# Designing a minibinder for a bacterial dTTP/UTP pyrophosphatase

A tryptophan sits at the heart of this site on a bacterial dTTP/UTP pyrophosphatase, with a strand on one side and a largely hydrophobic helix face on the other. All structures and binding outcomes here are computational estimates, and none has been measured.

Target sequence: MSGPIILASASPRRLELLQMAGYEPLVAPGSIDESTLPGESGVDLVVRLAQAKAATVDLSGDPTRGPVVAGDTVVVLDERILLKPIDAVDAREMLEQLSGRVHEVVSGWCVRCATVQGSGHQITQVRFSSLSRAQIDSYIETGEPLDKAGSYAIQGEGGALIEEVRGSWSNVVGMPLLPVVAAIREFMVR

Starting binder, 84 residues: MKELLELLKKLAKAAKEGNGTVQILIGKGNEVLIEFYSPKTGTKFQYRENNFSDEEIKEVIEEVKKLKEKYPDVDIKLENLKEQ

Predicted starting complex, target first:
């Protein structure tokens, strides 16, 4: 493969992660149905969605194109998936529920070329500090939580809410960079 | 190699001090990939190097094992794709 890697995501954070790893991807997001299936765990959901997103890119059997990289991420608290907040009130409620507790950030990833793919997931445990009402309100006023799963971003001002991380920073941002880079390198040497 | 082993020691100590994490992945081509994060300082760090010998990879694995014993409460994880 000699062309650019292809990012099948509209997420600026996933683009930034790949840029940090030294890539300059071609961005080619596709539309998929992101609804959960009955009984689907957060892990099953993010792996399935990552695979579905990667599949939207037509490689035309061209071995010089790709690999395609895709990811999907959810925040899980007490077996409940926390999506993007509907509004600031919803964001406050999510942050109050996360305060002082451990939650999981679950990312799925997929890397594929014309004939083969790899996929996987990573779970990272994040513990928030105990947050005051004023801290939560101040963070919401930044606007940062309003388009983020679980109402926070670790790479932004939301990093100050975090007391401990057990796992991968990039997983929490939106894609676990170590296994994804390893898979990209494996496919590009083929 | 001496520099990589010293880096691992520094990252483990920093992770202990900052409630952080050290994630290490060994790729099938003897690459070493590291991701570090400290929520206390907001510091993130990435390392990627290849062209290690099998013996050098064994040294990395042994150092990580020693660091996990030295810092049992710190999240130090190693994934070795050559063993999958």
């Amino acid at each position: 493969m000699s062309g650019p890697i292809i990012l099948a995501s509209a997420s600026p954070r996933r683009l930034e992660l790949l840029q940090m790893a030294g890539y300059e991807p071609l961005v080619a997001p596709g539309s998929i149905d992101e609804s959960t299936l009955p009984g689907e765990s957060g892990v099953d959901l993010v792996v399935r969605l990552a695979q579905a997103k990667a599949a939207t890119v037509d490689l035309s059997g061209d071995p010089t194109r790709g690999p395609v990289v895709a990811g999907d991420t959810v925040v899980v608290l007490d077996e409940r998936i926390l999506l993007k907040p509907i509004d600031a009130v919803d964001a406050r409620e999510m942050l109050e529920q996360l305060s002082g507790r451990v939650h999981e950030v679950v990312s799925g990833w997929c890397v594929r070329c014309a004939t083969v793919q790899g996929s996987g997931h990573q779970i990272t445990q994040v513990r928030f500090s105990s947050l005051s009402r004023a801290q939560i309100d101040s963070y919401i006023e930044t606007g940062e939580p309003l388009d983020k799963a679980g109402s926070y971003a670790i790479q932004g001002e939301g990093g100050a809410l975090i007391e401990e991380v057990r796992g991968s920073w990039s997983n929490v941002v939106g894609m676990p960079l170590l296994p994804v880079v390893a898979a990209i390198r494996e496919f590009m040497v083929r | 190699m001496k520099e990589l082993l010293e880096l691992l020691k520094k990252l483990a100590k920093a992770a202990k001090e900052g409630n952080g994490t050290v994630q290490i992945l060994i790729g099938k081509g003897n690459e070493v990939l590291i991701e570090f994060y400290s929520p206390k300082t907001g510091t993130k760090f990435q390392y990627r190097e290849n062209n290690f010998s099998d013996e050098e990879i064994k040294e990395v694995i042994e150092e990580v094992k020693k660091l996990k014993e030295k810092y049992p409460d710190v999240d130090i994880k190693l994934e070795n794709l050559k063993e999958q």

The binder lays a three-stranded sheet across the region around that tryptophan, target W169. Each round makes a pair of mutations in the running best, initially the starting binder, and is judged against it.

## The target strand and the binder's sheet

In round 1, do N19G and K44E confer improved recognition of the target? No, predicted recognition worsens sharply, and both are discarded. Binder loop residue N19 hydrogen-bonds to target E163 and V165 and rests against E164, while binder K44, in another loop, lies on target M20 and W169. The variant has no reliable docking position. Glycine removes a side chain and glutamate reverses a charge, and either could be responsible.

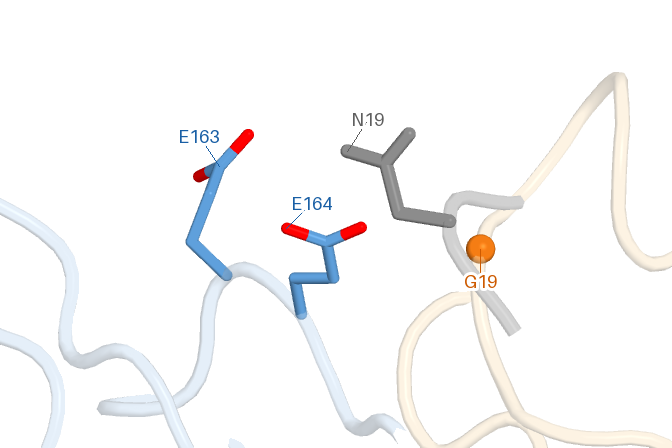
N19G is laid onto the earlier pose near target E163 and E164, with the old side chain gray, the new one orange and target residues blue. Throughout, dashed lines are the polar contacts of just the one model drawn; some don't hold up in repeat predictions, and the text doesn't count them.

If T21Q and E35T went into the binder in round 2, would the complex be more or less stable? Far less stable, by prediction, so the starting binder stays. On the binder's first strand, T21 touches target V165 and hydrogen-bonds to the G167 backbone. On the second, E35 hydrogen-bonds to target S168 and S170 and lies against W169 and L178. No dependable complex emerges, perhaps because threonine is too short to reach the serines or glutamine too long for its space.

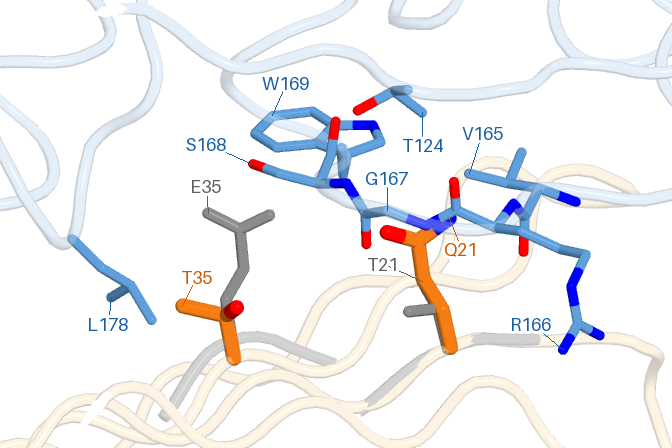
E35T and T21Q are laid onto the earlier pose near target V165, G167, S168, W169 and L178.

Would round 3's L33A and Y37F make the binder worse or better at binding? Much worse, the prediction says, and neither is kept. Both sit on the second strand, with L33 covering target L178 and A182, and Y37 meeting target I154, V165 and W169. Alanine gives up hydrophobic surface and phenylalanine gives up a hydroxyl. The variant cannot be placed with confidence, and the two effects cannot be separated.

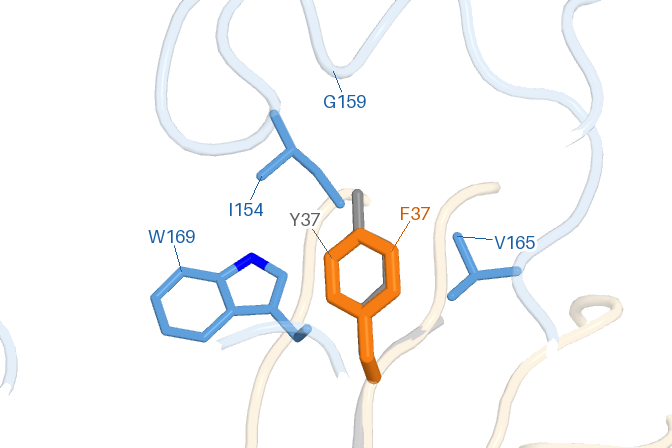
Y37F is laid onto the earlier pose among target I154, G159, V165 and W169.

Do I24L and I34L raise binding in round 4? They don't; they lower predicted binding greatly and are dropped. These isoleucines, on the binder's first and second strands, only graze target L178. The leucines make no consistent target contact, and the binder docks differently. Such slight contacts do not explain the loss, though isoleucine's branched shape suits strands and may help hold the sheet.

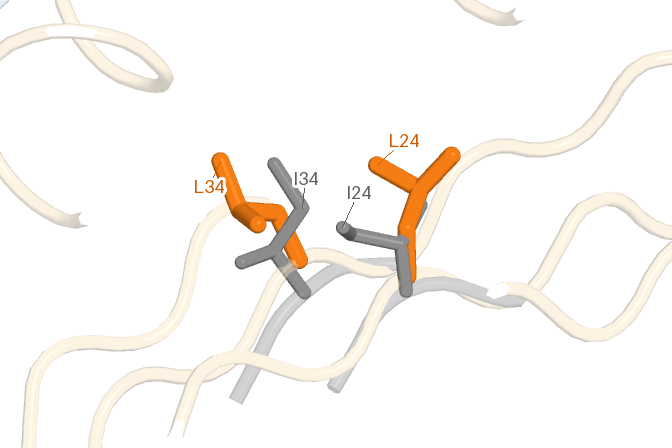
I24L and I34L are shown with the old binder laid onto the new pose, with no target residue close enough to draw.

Would E35D and D73E disrupt binding in round 5? Yes, predicted binding is severely disrupted, leaving the starting binder as the running best. Both mutations preserve charge but alter reach. Binder E35 extends to target S168 and S170, while loop residue D73 hydrogen-bonds through its backbone to target R166. The variant finds no convincing position, which suggests that matching charge is not enough at one or both places.

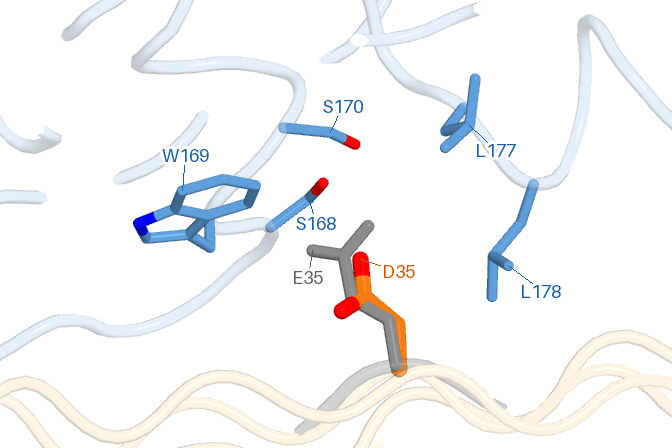
E35D is laid onto the earlier pose near target S168, W169, S170 and L178.

## The flanking loops and the hydrophobic patch

Is the effect of round 6's P39I and R48F on affinity positive, negative, or null? Positive in the prediction, and the variant becomes the running best. On the binder's third strand, R48 hydrogen-bonds to the backbone of target A21, whereas F48 nestles against A21, L178 and V181. An aromatic ring plausibly suits this nonpolar patch better than a charged group. In the loop, I39 meets target E164 and V165, where proline met I162, E163 and E164. The gain comes even though binder N19 loses most of its grip on the target strand, and neither mutation can claim it alone.

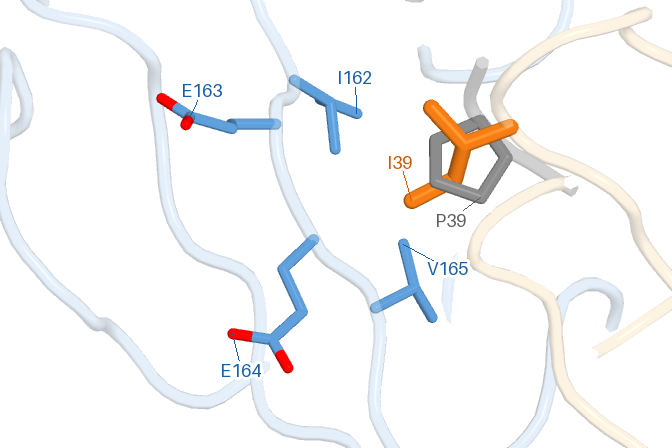
P39I is shown beside target I162, E163, E164 and V165.

In round 7, do L25Y and Y37Q improve recognition? No, modelled recognition falls steeply, and the running best stands. Binder L25, on the first strand, fits against target L178 and P179, and Y37 against target I154 and W169. The variant has no trustworthy docking position. Tyrosine may crowd the leucine's space, while glutamine offers less nonpolar surface than the ring it replaces.

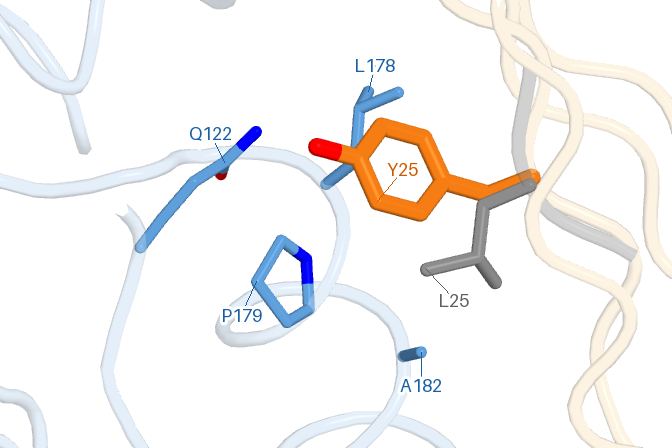
L25Y is laid onto the earlier pose near target Q122, L178, P179 and A182.

With K44P and L81E in round 8, would the complex be more or less stable? More stable, as computed, and both join I39 and F48 in the running best. Binder P44 keeps the lysine's contact with target W169 but gives up M20, and binder E35 now packs against target S170. Loop position 81 only brushes target A182, before and after. Proline may stiffen its loop and offer a compact ring to the tryptophan, although this round cannot divide the credit.

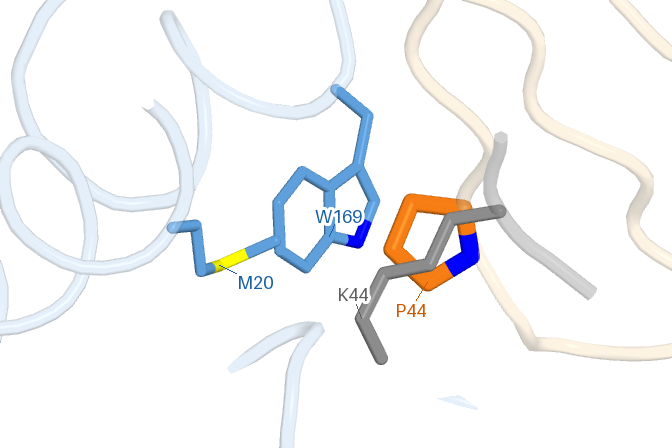
K44P is shown beside target M20 and W169.

## The serines and the tryptophan

Would round 9's I34L and E35F make binding worse or better? Far worse, according to the prediction, so both are set aside. Binder I34 scarcely reaches target L178, but E35 hydrogen-bonds to target S168, S170 and the W169 backbone. Phenylalanine's side chain cannot accept those bonds, a likely reason that no reliable complex forms, though I34L may contribute.

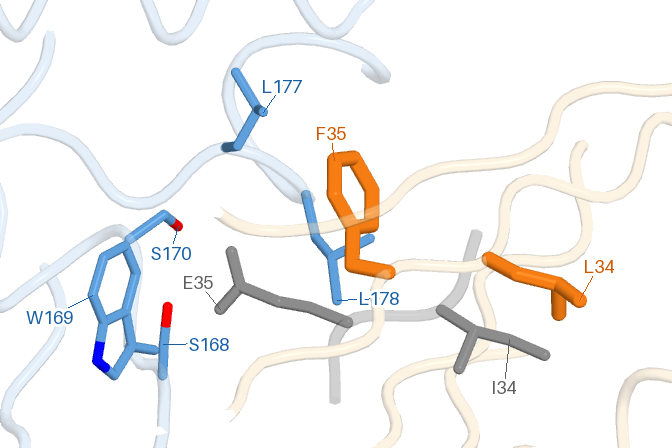
E35F and I34L are shown near target S168, W169, S170, L177 and L178.

Do T21F and P44K raise binding in round 10? They don't; predicted binding drops heavily, and the running best is unchanged. Binder T21 sits by target V165 and the G167 backbone, and P44 on target W169. The variant's placement is uncertain. Earlier designs dock well with K44, so suspicion falls mainly on phenylalanine, which is bulky and lacks threonine's hydroxyl.

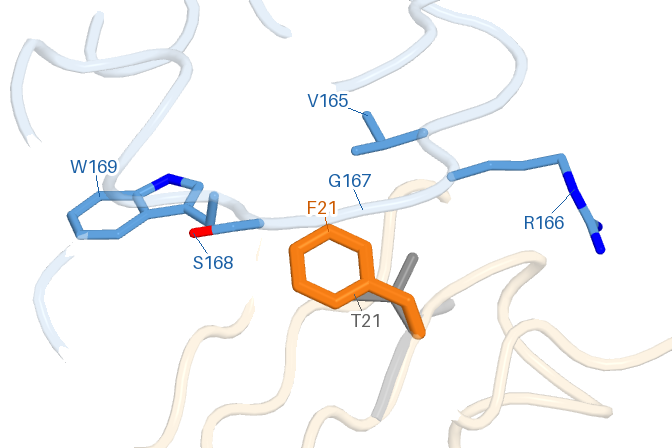
T21F is laid onto the earlier pose near target V165, R166, G167, S168 and W169.

Would I34L and E35D disrupt binding in round 11? Yes, predicted binding weakens, and neither is carried forward. Binder L34 grazes target L178 just as isoleucine does. D35 still hydrogen-bonds to target S168 and S170, but loses the backbone bond and packing with W169, while binder F48 slips off target L178. Aspartate seems to supply the right group on too short a stalk. Because this variant still docks, neither mutation inevitably abolishes docking.

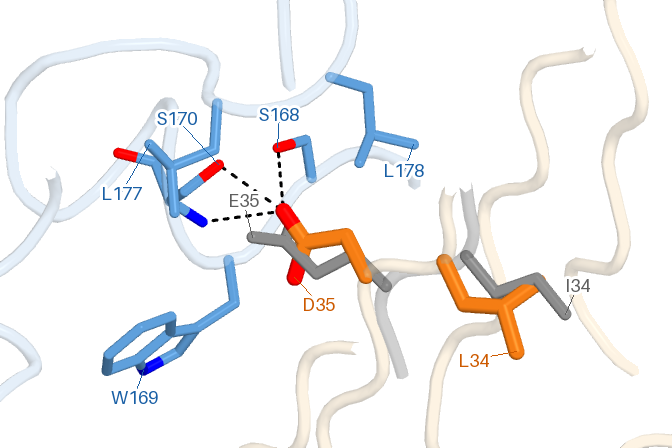
E35D and I34L are shown near target S168, W169, S170, L177 and L178.

## The helix face and its surroundings

Is the effect of round 12's K28N and E81L on affinity positive, negative, or null? Essentially null in the prediction, so the running best keeps K28 and E81. Binder loop residue K28 forms a salt bridge with target E186, which asparagine replaces with a hydrogen bond. Position 81 still barely reaches target A182. Both peripheral positions appear tolerant.

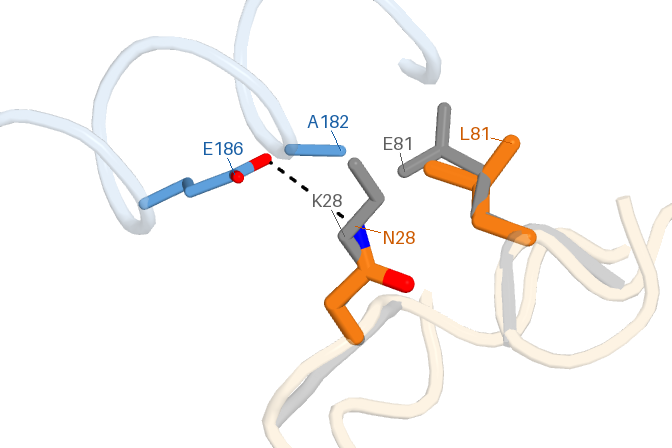
K28N and E81L are shown with target A182 and E186.

In round 13, do L33I and E49F improve recognition? No, computed recognition is much poorer, and both are rejected. Binder L33 fits among target L178, V181 and A182, while third-strand E49 only skims target R185. No convincing complex is found. Isoleucine branches closer to the backbone and may fit the helix poorly, but replacing a charged residue with phenylalanine could also matter.

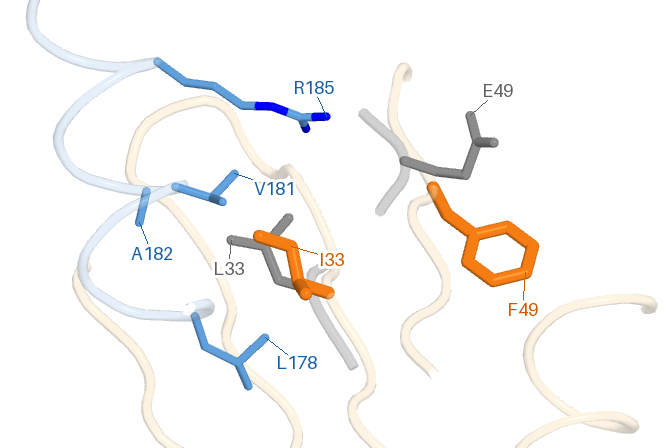
L33I and E49F are laid onto the earlier pose near target L178, V181, A182 and R185.

If P44R and E81L went in at round 14, would the complex be more or less stable? Much less stable in the model, so the running best holds. Binder R44 still touches target W169 and L81 still brushes A182, but binder E35 loses its packing against target S170. These small shifts hardly explain so large a drop. Since E81L is tolerated in round 12, the likelier cause is trading rigid proline for long, flexible arginine.

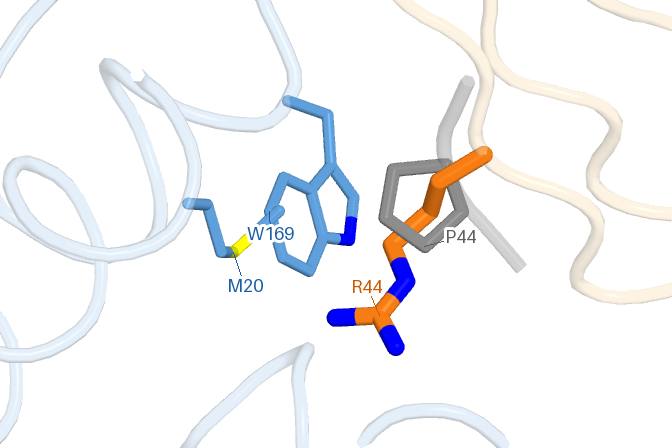
P44R is shown beside target M20 and W169.

Would round 15's Q23Y and N50Y make binding worse or better? Neither, by prediction, and they are not adopted. On the first strand, Y23 trades glutamine's contacts with target G167 for a hydrogen bond to Q122 and packing on Q122, S168 and L178. Loop residue Y50 leans on target R185, which asparagine hardly touches, and binder E31 gains a salt bridge to that arginine. However, binder T21 loses its bond to target G167, and F48 loses target V181. The gains and losses seem to cancel.

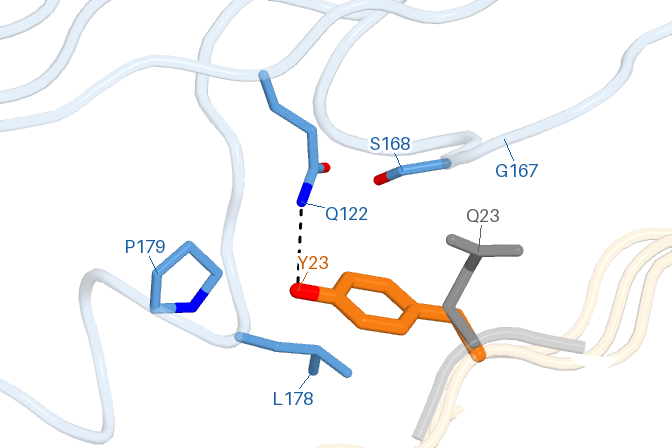
Q23Y is shown among target Q122, G167, S168, L178 and P179.

Do L33A and E35D raise binding in round 16? They don't; they lower predicted binding, and the running best remains. Binder A33 keeps target L178 but no longer reaches V181 or A182, and D35 again holds the serines while losing W169. Binder Q46 picks up target W169, but L25 loses P179. Shortening both side chains probably leaves the interface underfilled.

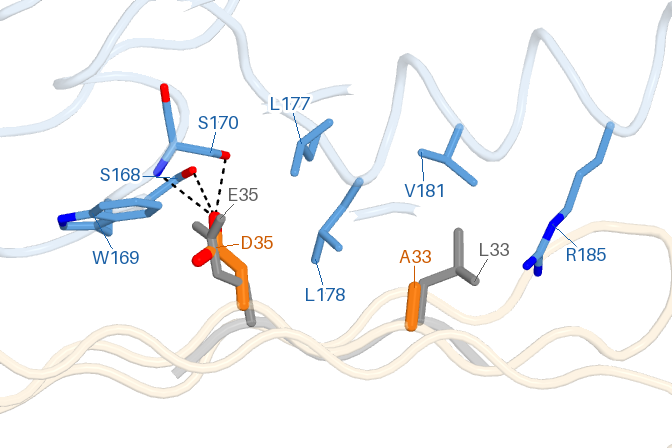
E35D and L33A are shown near target S168, W169, S170, L178 and V181.

## What the target wants

The best design overall comes from round 8 and carries P39I, K44P, R48F and L81E. It is predicted to bind far better than the starting binder, with a confidently modelled interface.

Final sequence: MKELLELLKKLAKAAKEGNGTVQILIGKGNEVLIEFYSIKTGTPFQYFENNFSDEEIKEVIEEVKKLKEKYPDVDIKLENEKEQ

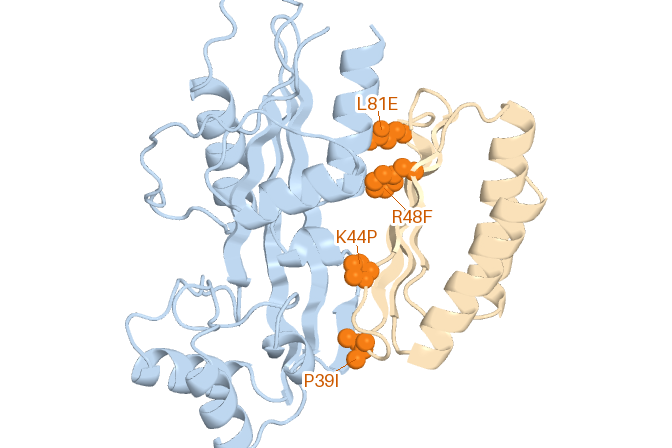
The final complex shows the target in pale blue and the binder in pale orange, with side chains that differ from the start as orange spheres.

Mutations come in pairs, so preferences at single positions are inferences. At the center, the predictions favor glutamate at binder position 35, long enough to bond with target S168 and S170 while lying against W169. Every variant with aspartate, threonine or phenylalanine there fares worse. Binder Y37 and a compact P44 complete the cover over the tryptophan.

On the target's nonpolar patch of A21, L178, P179, V181 and A182, the predictions favor binder L25, L33 and F48. Along the target strand they favor I39 and a small polar T21, which joins binder Q23 and D75 in bonding to the backbone of target G167.

Binder positions 23, 28, 50 and 81 appear more forgiving. The predictions argue against enlarging position 21, shrinking or reshaping L33, replacing Y37, putting arginine at 44, or assuming that isoleucine and leucine are interchangeable in the sheet.